# Nanobody substitutions against an SRPBCC domain-containing protein

The target was an SRPBCC domain-containing protein from Terriglobales.

Target sequence: MGTATAPKAQQNLQVLEVVREVEIAASIDIVFETVLEQLGPMLSCGEDAPLLDMKLEAWPGGRWFRDLGNGAGHLWGHVQAIRPPELLELHGPMFMSAAATSHVQFRLQEVDGLTRLDFSHRAMGLIPLELQDGVDVNQGWTNYFAKLRGCVDKRLKP

Starting nanobody, numbered sequentially: QVQLVESGGGLVQAGGSLRLSCAASGSIDSFDVMGWYRQAPGKQRELVAAIARNGATHYGDFVKGRFTISRGNAKNTVYLQMNSLSVEDTAVYYCAAESPRRGIFPQVYWGQGTQVTVSS

Computed backbone of the complex, before any changes:
């Protein structure tokens, strides 16, 4: 006896936005290199590696992805624009396995020997239910920037 | 929240074998990757073995061929079969697991470690 499949629940398009403005006491080159490092290997400032790294090919159209082996993996997106040390843009679904996409932008300026970083992450589409309230996404970027600042500080200590 | 518990460590003679096990419990239903790292006194922590959800395995160069990682029948359980042990394998062995979706980036959870001591 077969079971009839229920119709799929209707979903509305969703939009999420995270914006940060961060000031870091370091040169723009150091901060930009650290941004790239923390989007790729996700290292603890070069100490411990994750079990399987994120990878970032830092050139126009380069991939941002996880390789899980045996032909499996997860494409987070591509580099949409890059102009070291001032600009990095990424485009793609990121961590979402869904009909949704993101635009992520890191814009850096050096002002009075400090780096000002203007960040945005905008996502839209059929965003998974567990992500729609934005709590996990906001917390994820908060953790990212806390780690970024710590890694920059660690590089500057003798 | 998430707890990783290792077992199976201990003292073994060189050339012997040990089987480590690790079980994860808590709020996360499954992990993309589980595996083992080790750290000997005065050395950096190094990858021993990892196994992805799809069964793909990865080994550190030094242990390939002697050790085998596998998933158990029980949920969120992995084993490390260690054969042909030498004194150089003496270390604390840590279980590790990566969360697929806690936050927006992978999160690694670590066990407290189990001592493996190989005597000559």
């Amino acid at each position: 006896m077969g079971t009839a499949t229920a119709p799929k629940a209707q979903q509305n398009l969703q939009v999420l936005e995270v914006v940060r403005e961060v000031e870091i006491a370091a040169s723009i080159d150091i901060v930009f290199e650290t941004v790239l490092e923390q989007l790729g290997p996700m290292l603890s400032c070069g100490e411990d590696a994750p079990l399987l790294d994120m990878k970032l090919e830092a050139w126009p159209g380069g991939r941002w992805f996880r390789d899980l082996g045996n032909g499996a993996g997860h494409l987070w997106g591509h580099v949409q624009a890059i102009r070291p040390p001032e600009l990095l843009e990424l485009h793609g679904p990121m961590f979402m396995s869904a009909a949704a996409t993101s635009h992520v932008q890191f814009r850096l300026q050096e002002v009075d020997g400090l780096t000002r970083l203007d960040f945005s992450h905008r996502a839209m589409g059929l965003i998974p239910l567990e992500l729609q309230d934005g709590v996990d996404v906001n917390q994820g970027w908060t953790n990212y920037f806390a780690k970024l600042r710590g890694c920059v500080d660690k590089r500057l200590k003798p | 929240q998430v707890q990783l518990v290792e077992s199976g460590g201990g003292l073994v003679q060189a050339g012997g074998s040990l089987r480590l096990s690790c079980a994860a419990s808590g709020s996360i239903d499954s992990f993309d990757v589980m595996g083992w790292y080790r750290q000997a006194p005065g050395k950096q922590r190094e990858l021993v073995a990892a196994i992805a959800r799809n069964g793909a395995t990865h080994y550190g160069d030094f242990v390939k061929g002697r050790f085998t990682i596998s998933r158990g029948n029980a949920k969120n359980t992995v084993y490390l079969q260690m054969n042909s042990l030498s004194v150089e394998d003496t270390a604390v062995y840590y279980c590790a697991a990566e969360s697929p979706r806690r936050g927006i980036f992978p999160q690694v959870y670590w066990g407290q470690g189990t001592q493996v001591t190989v005597s000559s």

All structures and effects on binding came from computation rather than measurement.

## 1. H58M, E98I, I104F and F105W

The starting nanobody, the first reference, received H58M, E98I, I104F and F105W. Its H58 had grazed target L68, E98 had formed a salt bridge with target R66, and I104 and F105 had covered a hydrophobic patch including target W76, F95 and W141. The modelled interaction weakened. The variant could not be placed reliably, but the lost charge or added bulk may have contributed.

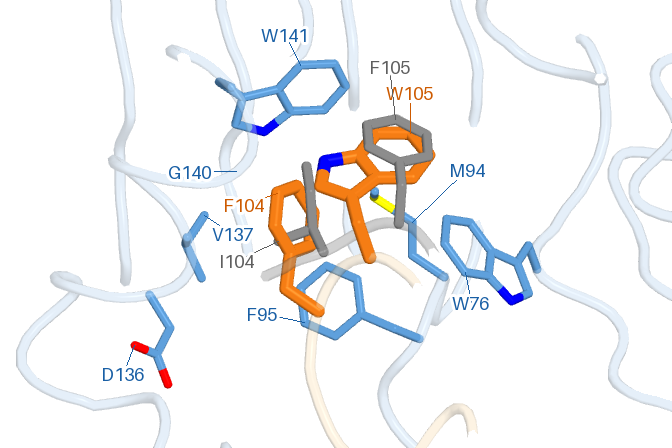
F105W and I104F near target W76, F95 and W141, with old side chains gray, new ones orange and target residues blue. Dashes in these pictures mark polar contacts in a single prediction; a bond that most other predictions lack is treated as absent in the text.

## 2. V33F, A52I and V108M

V33F, A52I and V108M enlarged binder residues that had met target L52, brushed L52 and L68, and rested on P50, respectively. Predicted binding became weaker. No dependable arrangement emerged; crowding around target L52 was one possible cause.

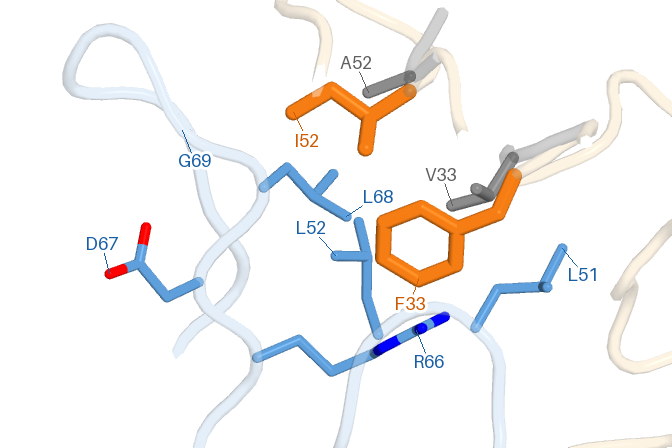
V33F and A52I, overlaid on the reference pose, near target L51, L52 and L68.

## 3. V33A, H58N, R101P and V108Q

This variant combined V33A, H58N, R101P and V108Q. Binder R101 had paired with target E130, while the others lay against target L52, L68 (lightly) and P50. The modelled interaction was essentially unchanged, and the reference stayed. Binder P101 met target W76 and F95, and binder A33 and A50 reached target L51, perhaps offsetting the lost salt bridge.

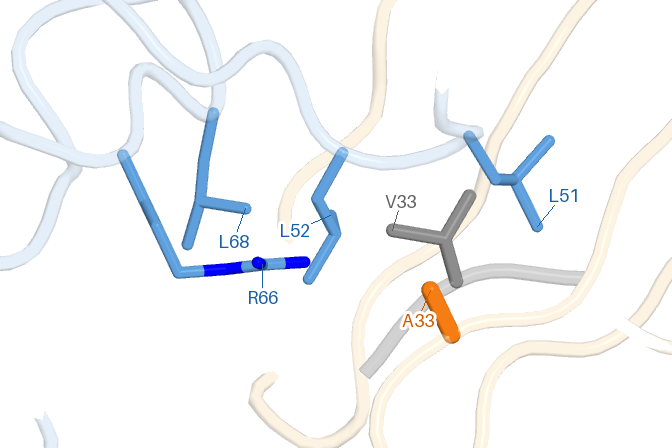
V33A beside target L51 and L52.

## 4. A96W, F105M, P106Y and V108W

CDR3 received A96W, F105M, P106Y and V108W. Binder A96 had lacked steady contacts, whereas F105, P106 and V108 had touched the target's hydrophobic patch, R66 and P50, respectively. A weaker modelled interaction followed. The geometry was uncertain, though three new aromatic rings may have been hard to accommodate.

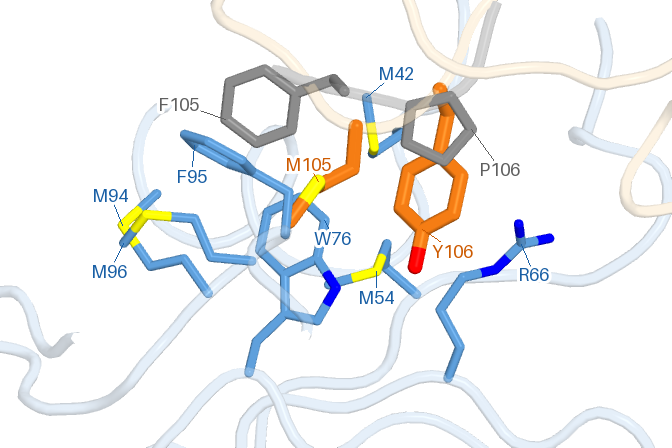
F105M and P106Y, overlaid on the reference pose, near target M42, R66 and W76.

## 5. V33Y, M34P and A96M

Of the binder residues replaced by V33Y, M34P and A96M, only V33 had consistently touched the target, at L52. The computed interaction lost strength. No reliable complex was predicted; proline, which lacks a backbone NH, may have disturbed the nanobody's fold.

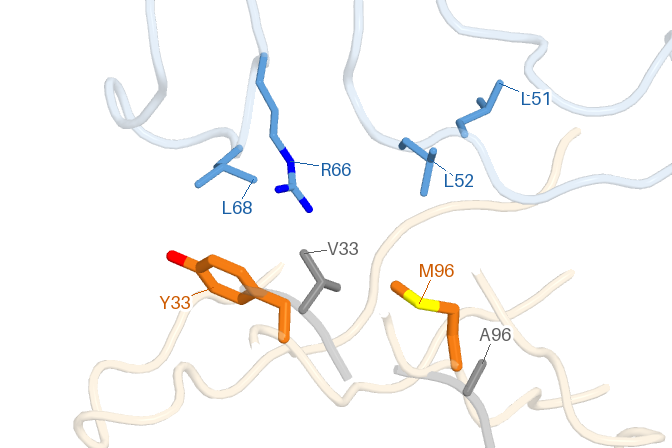
V33Y and A96M near target L51 and L52.

## 6. A52W, N54M and E98W

Before A52W, N54M and E98W, binder A52 had skimmed target L52 and L68, N54 had hydrogen-bonded to the target G69 backbone, and E98 had paired with target R66. Modelled binding weakened. Placement was unresolved, but exchanging two polar partners for hydrophobic side chains was a plausible cost.

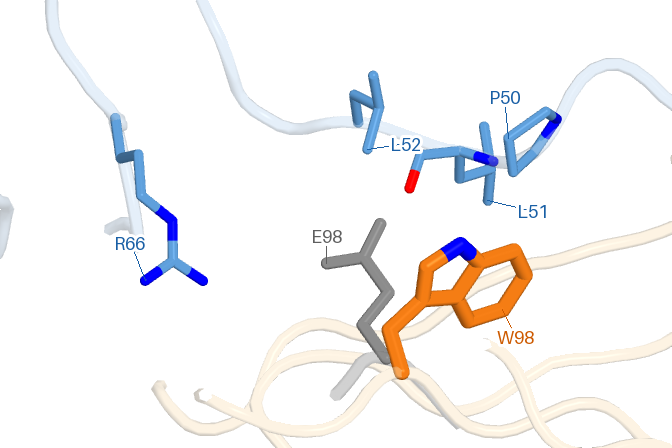
E98W near target L51 and R66.

## 7. G35P, A96F and I104W

G35P and A96F altered binder positions without steady contacts, while I104W enlarged a residue lying against target F95, V137, G140 and W141. The modelled interaction became much weaker. Without a trustworthy structure, backbone strain and overpacking remained conjectures.

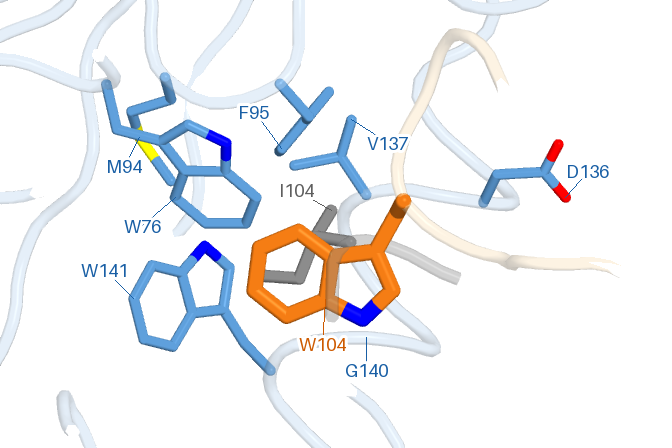
I104W near target F95, V137, G140 and W141.

## 8. F105Y

F105Y added a hydroxyl to the binder ring that had contacted target L39, M42, W76, W141 and Y144. The modelled interaction strengthened, making this variant the reference. The tyrosine kept target M42 and Y144 and reached N143 and K147, although binder I104 lost target F95 and V137. A polar-tipped ring probably suited this partly polar stretch of helix.

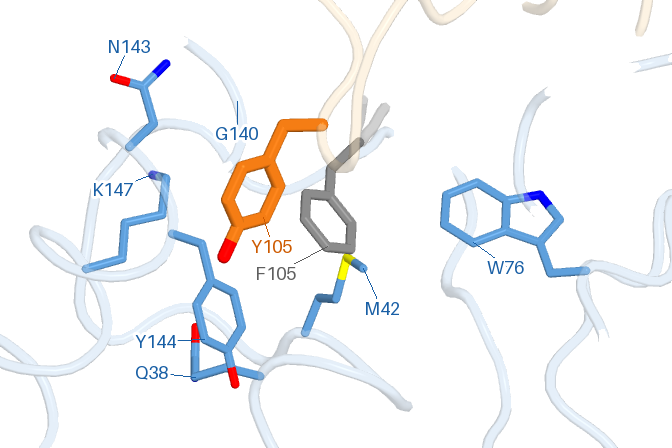
F105Y among target M42, N143, Y144 and K147.

## 9. D32I, G103N and V108Y

D32I, G103N and V108Y were added next. In the reference, binder D32 had no steady partner, G103 grazed target W76, F95 and D136, and V108 brushed target A49 and P50. Predicted binding grew stronger, and all three were carried forward. Binder I32 met target L68, while N103 and Y108 hydrogen-bonded to the target backbone at D136 and L51, respectively. These bonds may have anchored CDR3, although no substitution was isolated here.

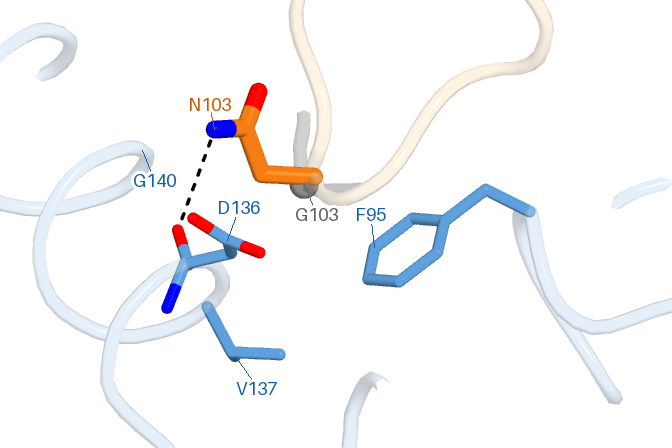
G103N beside target D136 and G140.

## 10. A56G, R102L and Y105H

This variant carried A56G, R102L and Y105H. Binder A56 had touched target G69 and N70, R102 had bonded to the target E130 backbone and paired with D136, and Y105 had lined the target helix from G140 to K147. The modelled interaction weakened. Binder L102 retained packing but neither polar bond, G56 made only glancing contacts, and H105 gained backbone hydrogen bonds but lost target K147. The missing salt bridge plausibly contributed.

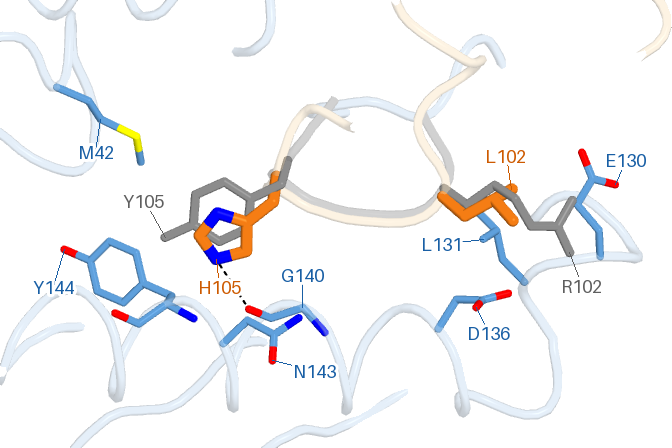
R102L and Y105H near target E130, D136, G140 and Y144.

## 11. A56T, R101D and R102H

A56T, beside target G69 and N70, accompanied R101D and R102H. Binder R101 had contacted target M54 and W76 near the like-charged R66, and binder R102 had engaged target E130, L131 and D136. Computed binding weakened sharply. Binder D101 gained a salt bridge to target R66 and a hydrogen bond to H74, and binder T56 reached target L68, but H102 almost disengaged. Losing the R102 contacts may have outweighed those gains.

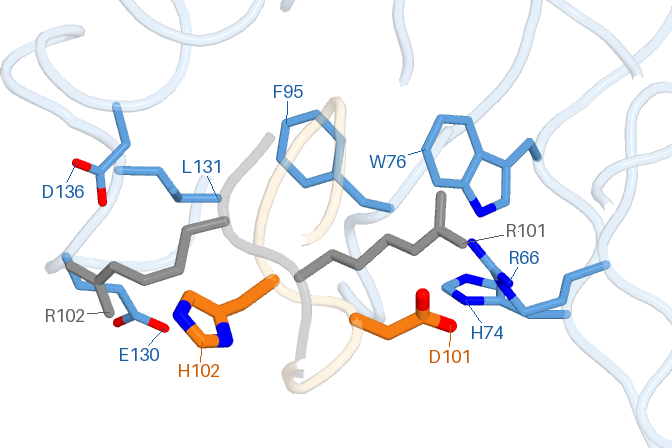
R101D and R102H near target R66, H74, E130 and D136.

## 12. V33L, A56T and N103R

V33L, A56T and N103R replaced binder residues touching target L51 and L52, G69 and N70, and D136 and G140, respectively. The result was a far weaker modelled interaction. New contacts could not be assigned; crowding or loss of the asparagine's hydrogen bond might have been responsible.

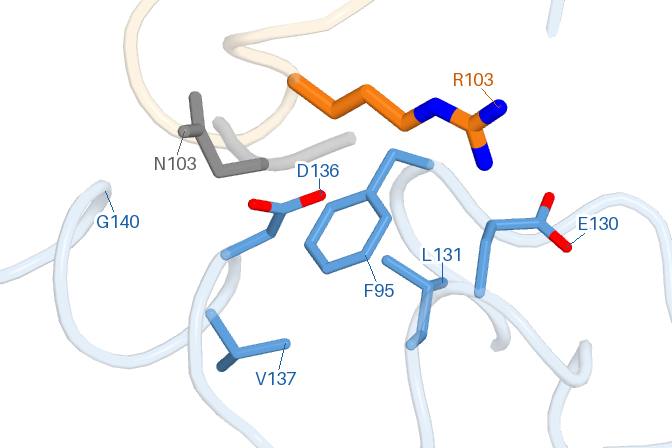
N103R near target D136 and G140.

## 13. V33A, R53N, A56N and R101P

V33A, R53N, A56N and R101P came together. Binder R53 had no stable contact, while the other three had touched target L51 and L52, G69 and N70, and M54 and W76, respectively. The modelled interaction gained strength, and this variant became the reference. Binder N56 hydrogen-bonded to target N70 and the L68 and G69 backbone. Binder P101 met target F95, A33 kept both leucines, and N53 grazed target L68. Because V33A and R101P had also appeared in the neutral variant 3, the N56 bonds offered an attractive but unproven explanation.

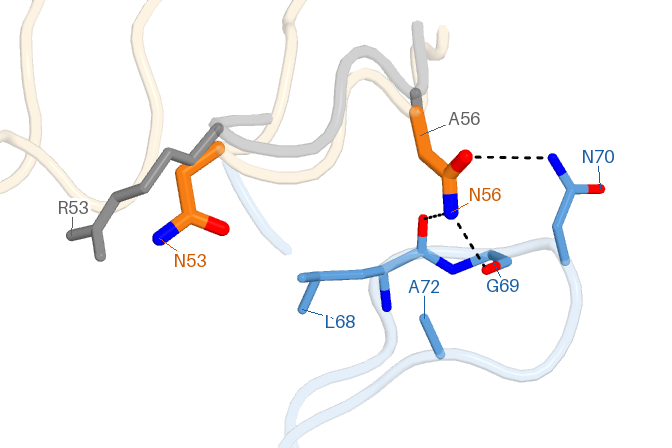
A56N and R53N near target L68, G69 and N70.

## 14. P101I

P101I alone replaced the binder proline resting on target F95. Predicted binding weakened. Isoleucine touched both target W76 and F95, but binder A52 lost target L68 and binder Y105 lost target G140. Proline's rigidity may have held the loop in a more suitable shape.

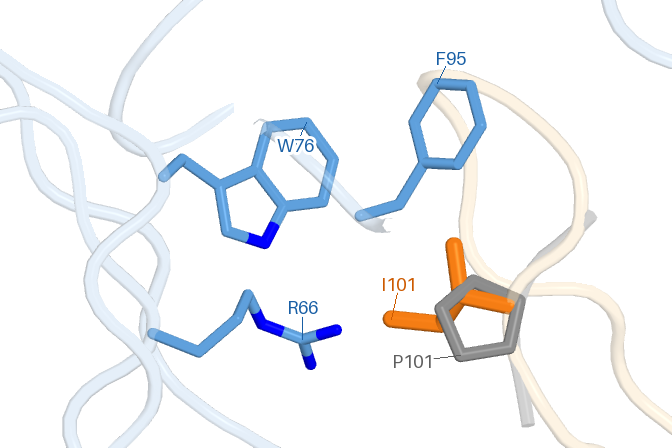
P101I beside target W76 and F95.

## 15. G35I, A96F and Y105I

G35I and A96F enlarged binder residues that had grazed target L51, while Y105I removed the ring lying along target G140, N143, Y144 and K147. The modelled interaction weakened greatly. The nanobody shifted, its A33 left target L51 and L52, and its I105 kept only target G140 and Y144. The added bulk may have filled space needed by target L51.

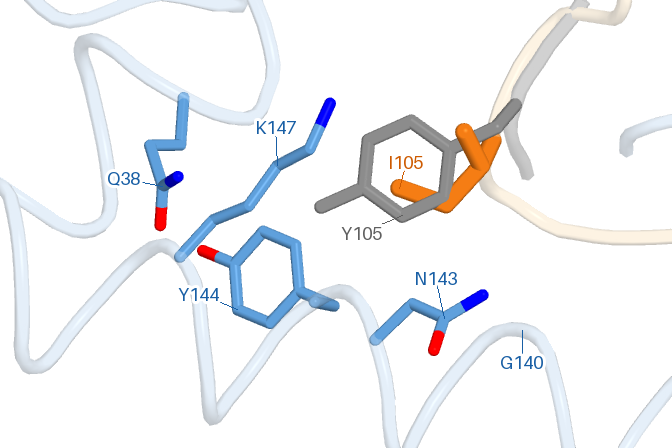
Y105I near target G140, N143, Y144 and K147.

## 16. Y108K

Y108K replaced the binder tyrosine that had leaned on target L51 and hydrogen-bonded to its backbone. Modelled binding became weaker. Lysine bonded to the target A49 backbone instead, and binder E98 took up target L51, but binder L47, A52 and N56 lost packing contacts. The aromatic ring probably seated this target loop better.

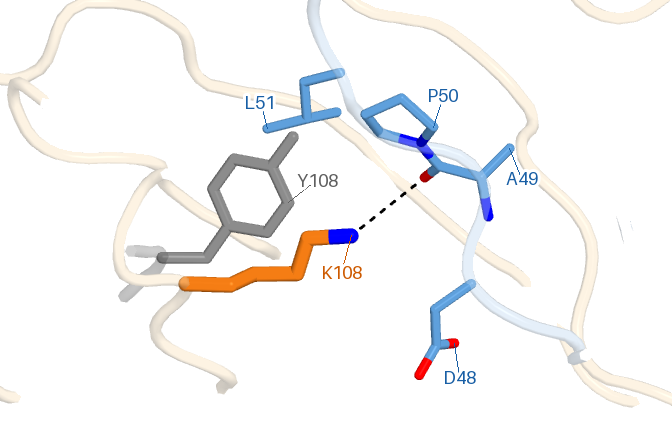
Y108K beside target A49, P50 and L51.

## 17. H58I, P101V and Y108L

Before H58I, P101V and Y108L, binder H58 and Y108 had both hydrogen-bonded to the target L51 backbone, and P101 had touched target F95. The computed interaction was much weaker. Binder V101 and L108 still made hydrophobic contacts, but both hydrogen bonds vanished, as did a salt bridge between binder R45 and target D48. Packing apparently could not replace these polar links.

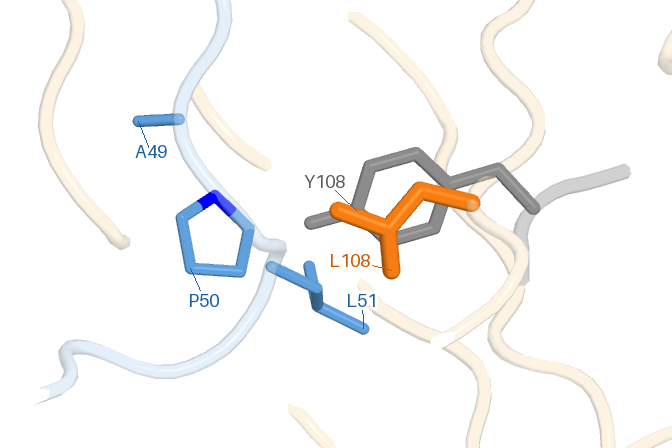
Y108L beside target A49, P50 and L51.

## Final design and target preferences

Variant 13 was the best overall, with a far stronger modelled interaction than the starting nanobody and a confidently predicted interface. It carried D32I, V33A, R53N, A56N, R101P, G103N, F105Y and V108Y.

Final sequence: QVQLVESGGGLVQAGGSLRLSCAASGSIDSFIAMGWYRQAPGKQRELVAAIANNGNTHYGDFVKGRFTISRGNAKNTVYLQMNSLSVEDTAVYYCAAESPPRNIYPQYYWGQGTQVTVSS

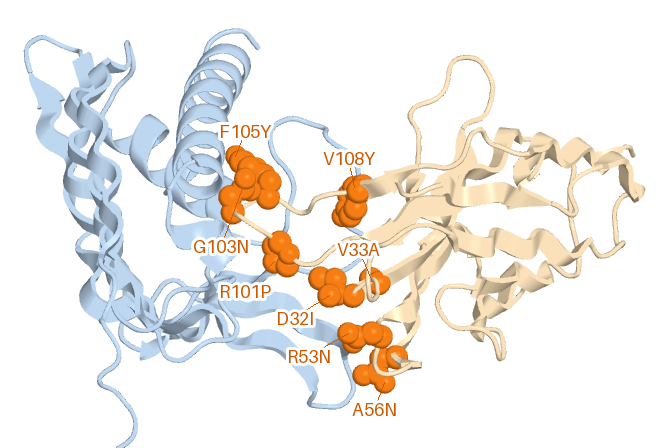
The final complex, with the target pale blue, the binder pale orange and substituted side chains as orange spheres.

The predictions favored hydrophobic packing bordered by hydrogen bonds to the target backbone. Single substitutions gave the clearest evidence: tyrosine over phenylalanine at binder position 105, proline over isoleucine at 101, and tyrosine over lysine at 108.

Other preferences were inferred from contacts and grouped substitutions. Binder I104 supplied an aliphatic side chain for the target's aromatic patch, while binder R45, E98 and R102 complemented the charges of target D48, R66 and D136. Binder Y37, N56, H58 and N103 offered polar groups to the target backbone. The predictions favored keeping binder positions 33, 35 and 96 small, near target L51 and L52. They disfavored combinations that put proline at binder position 34 or 35, put an aromatic ring at 104, or removed the charge at 98 or 102.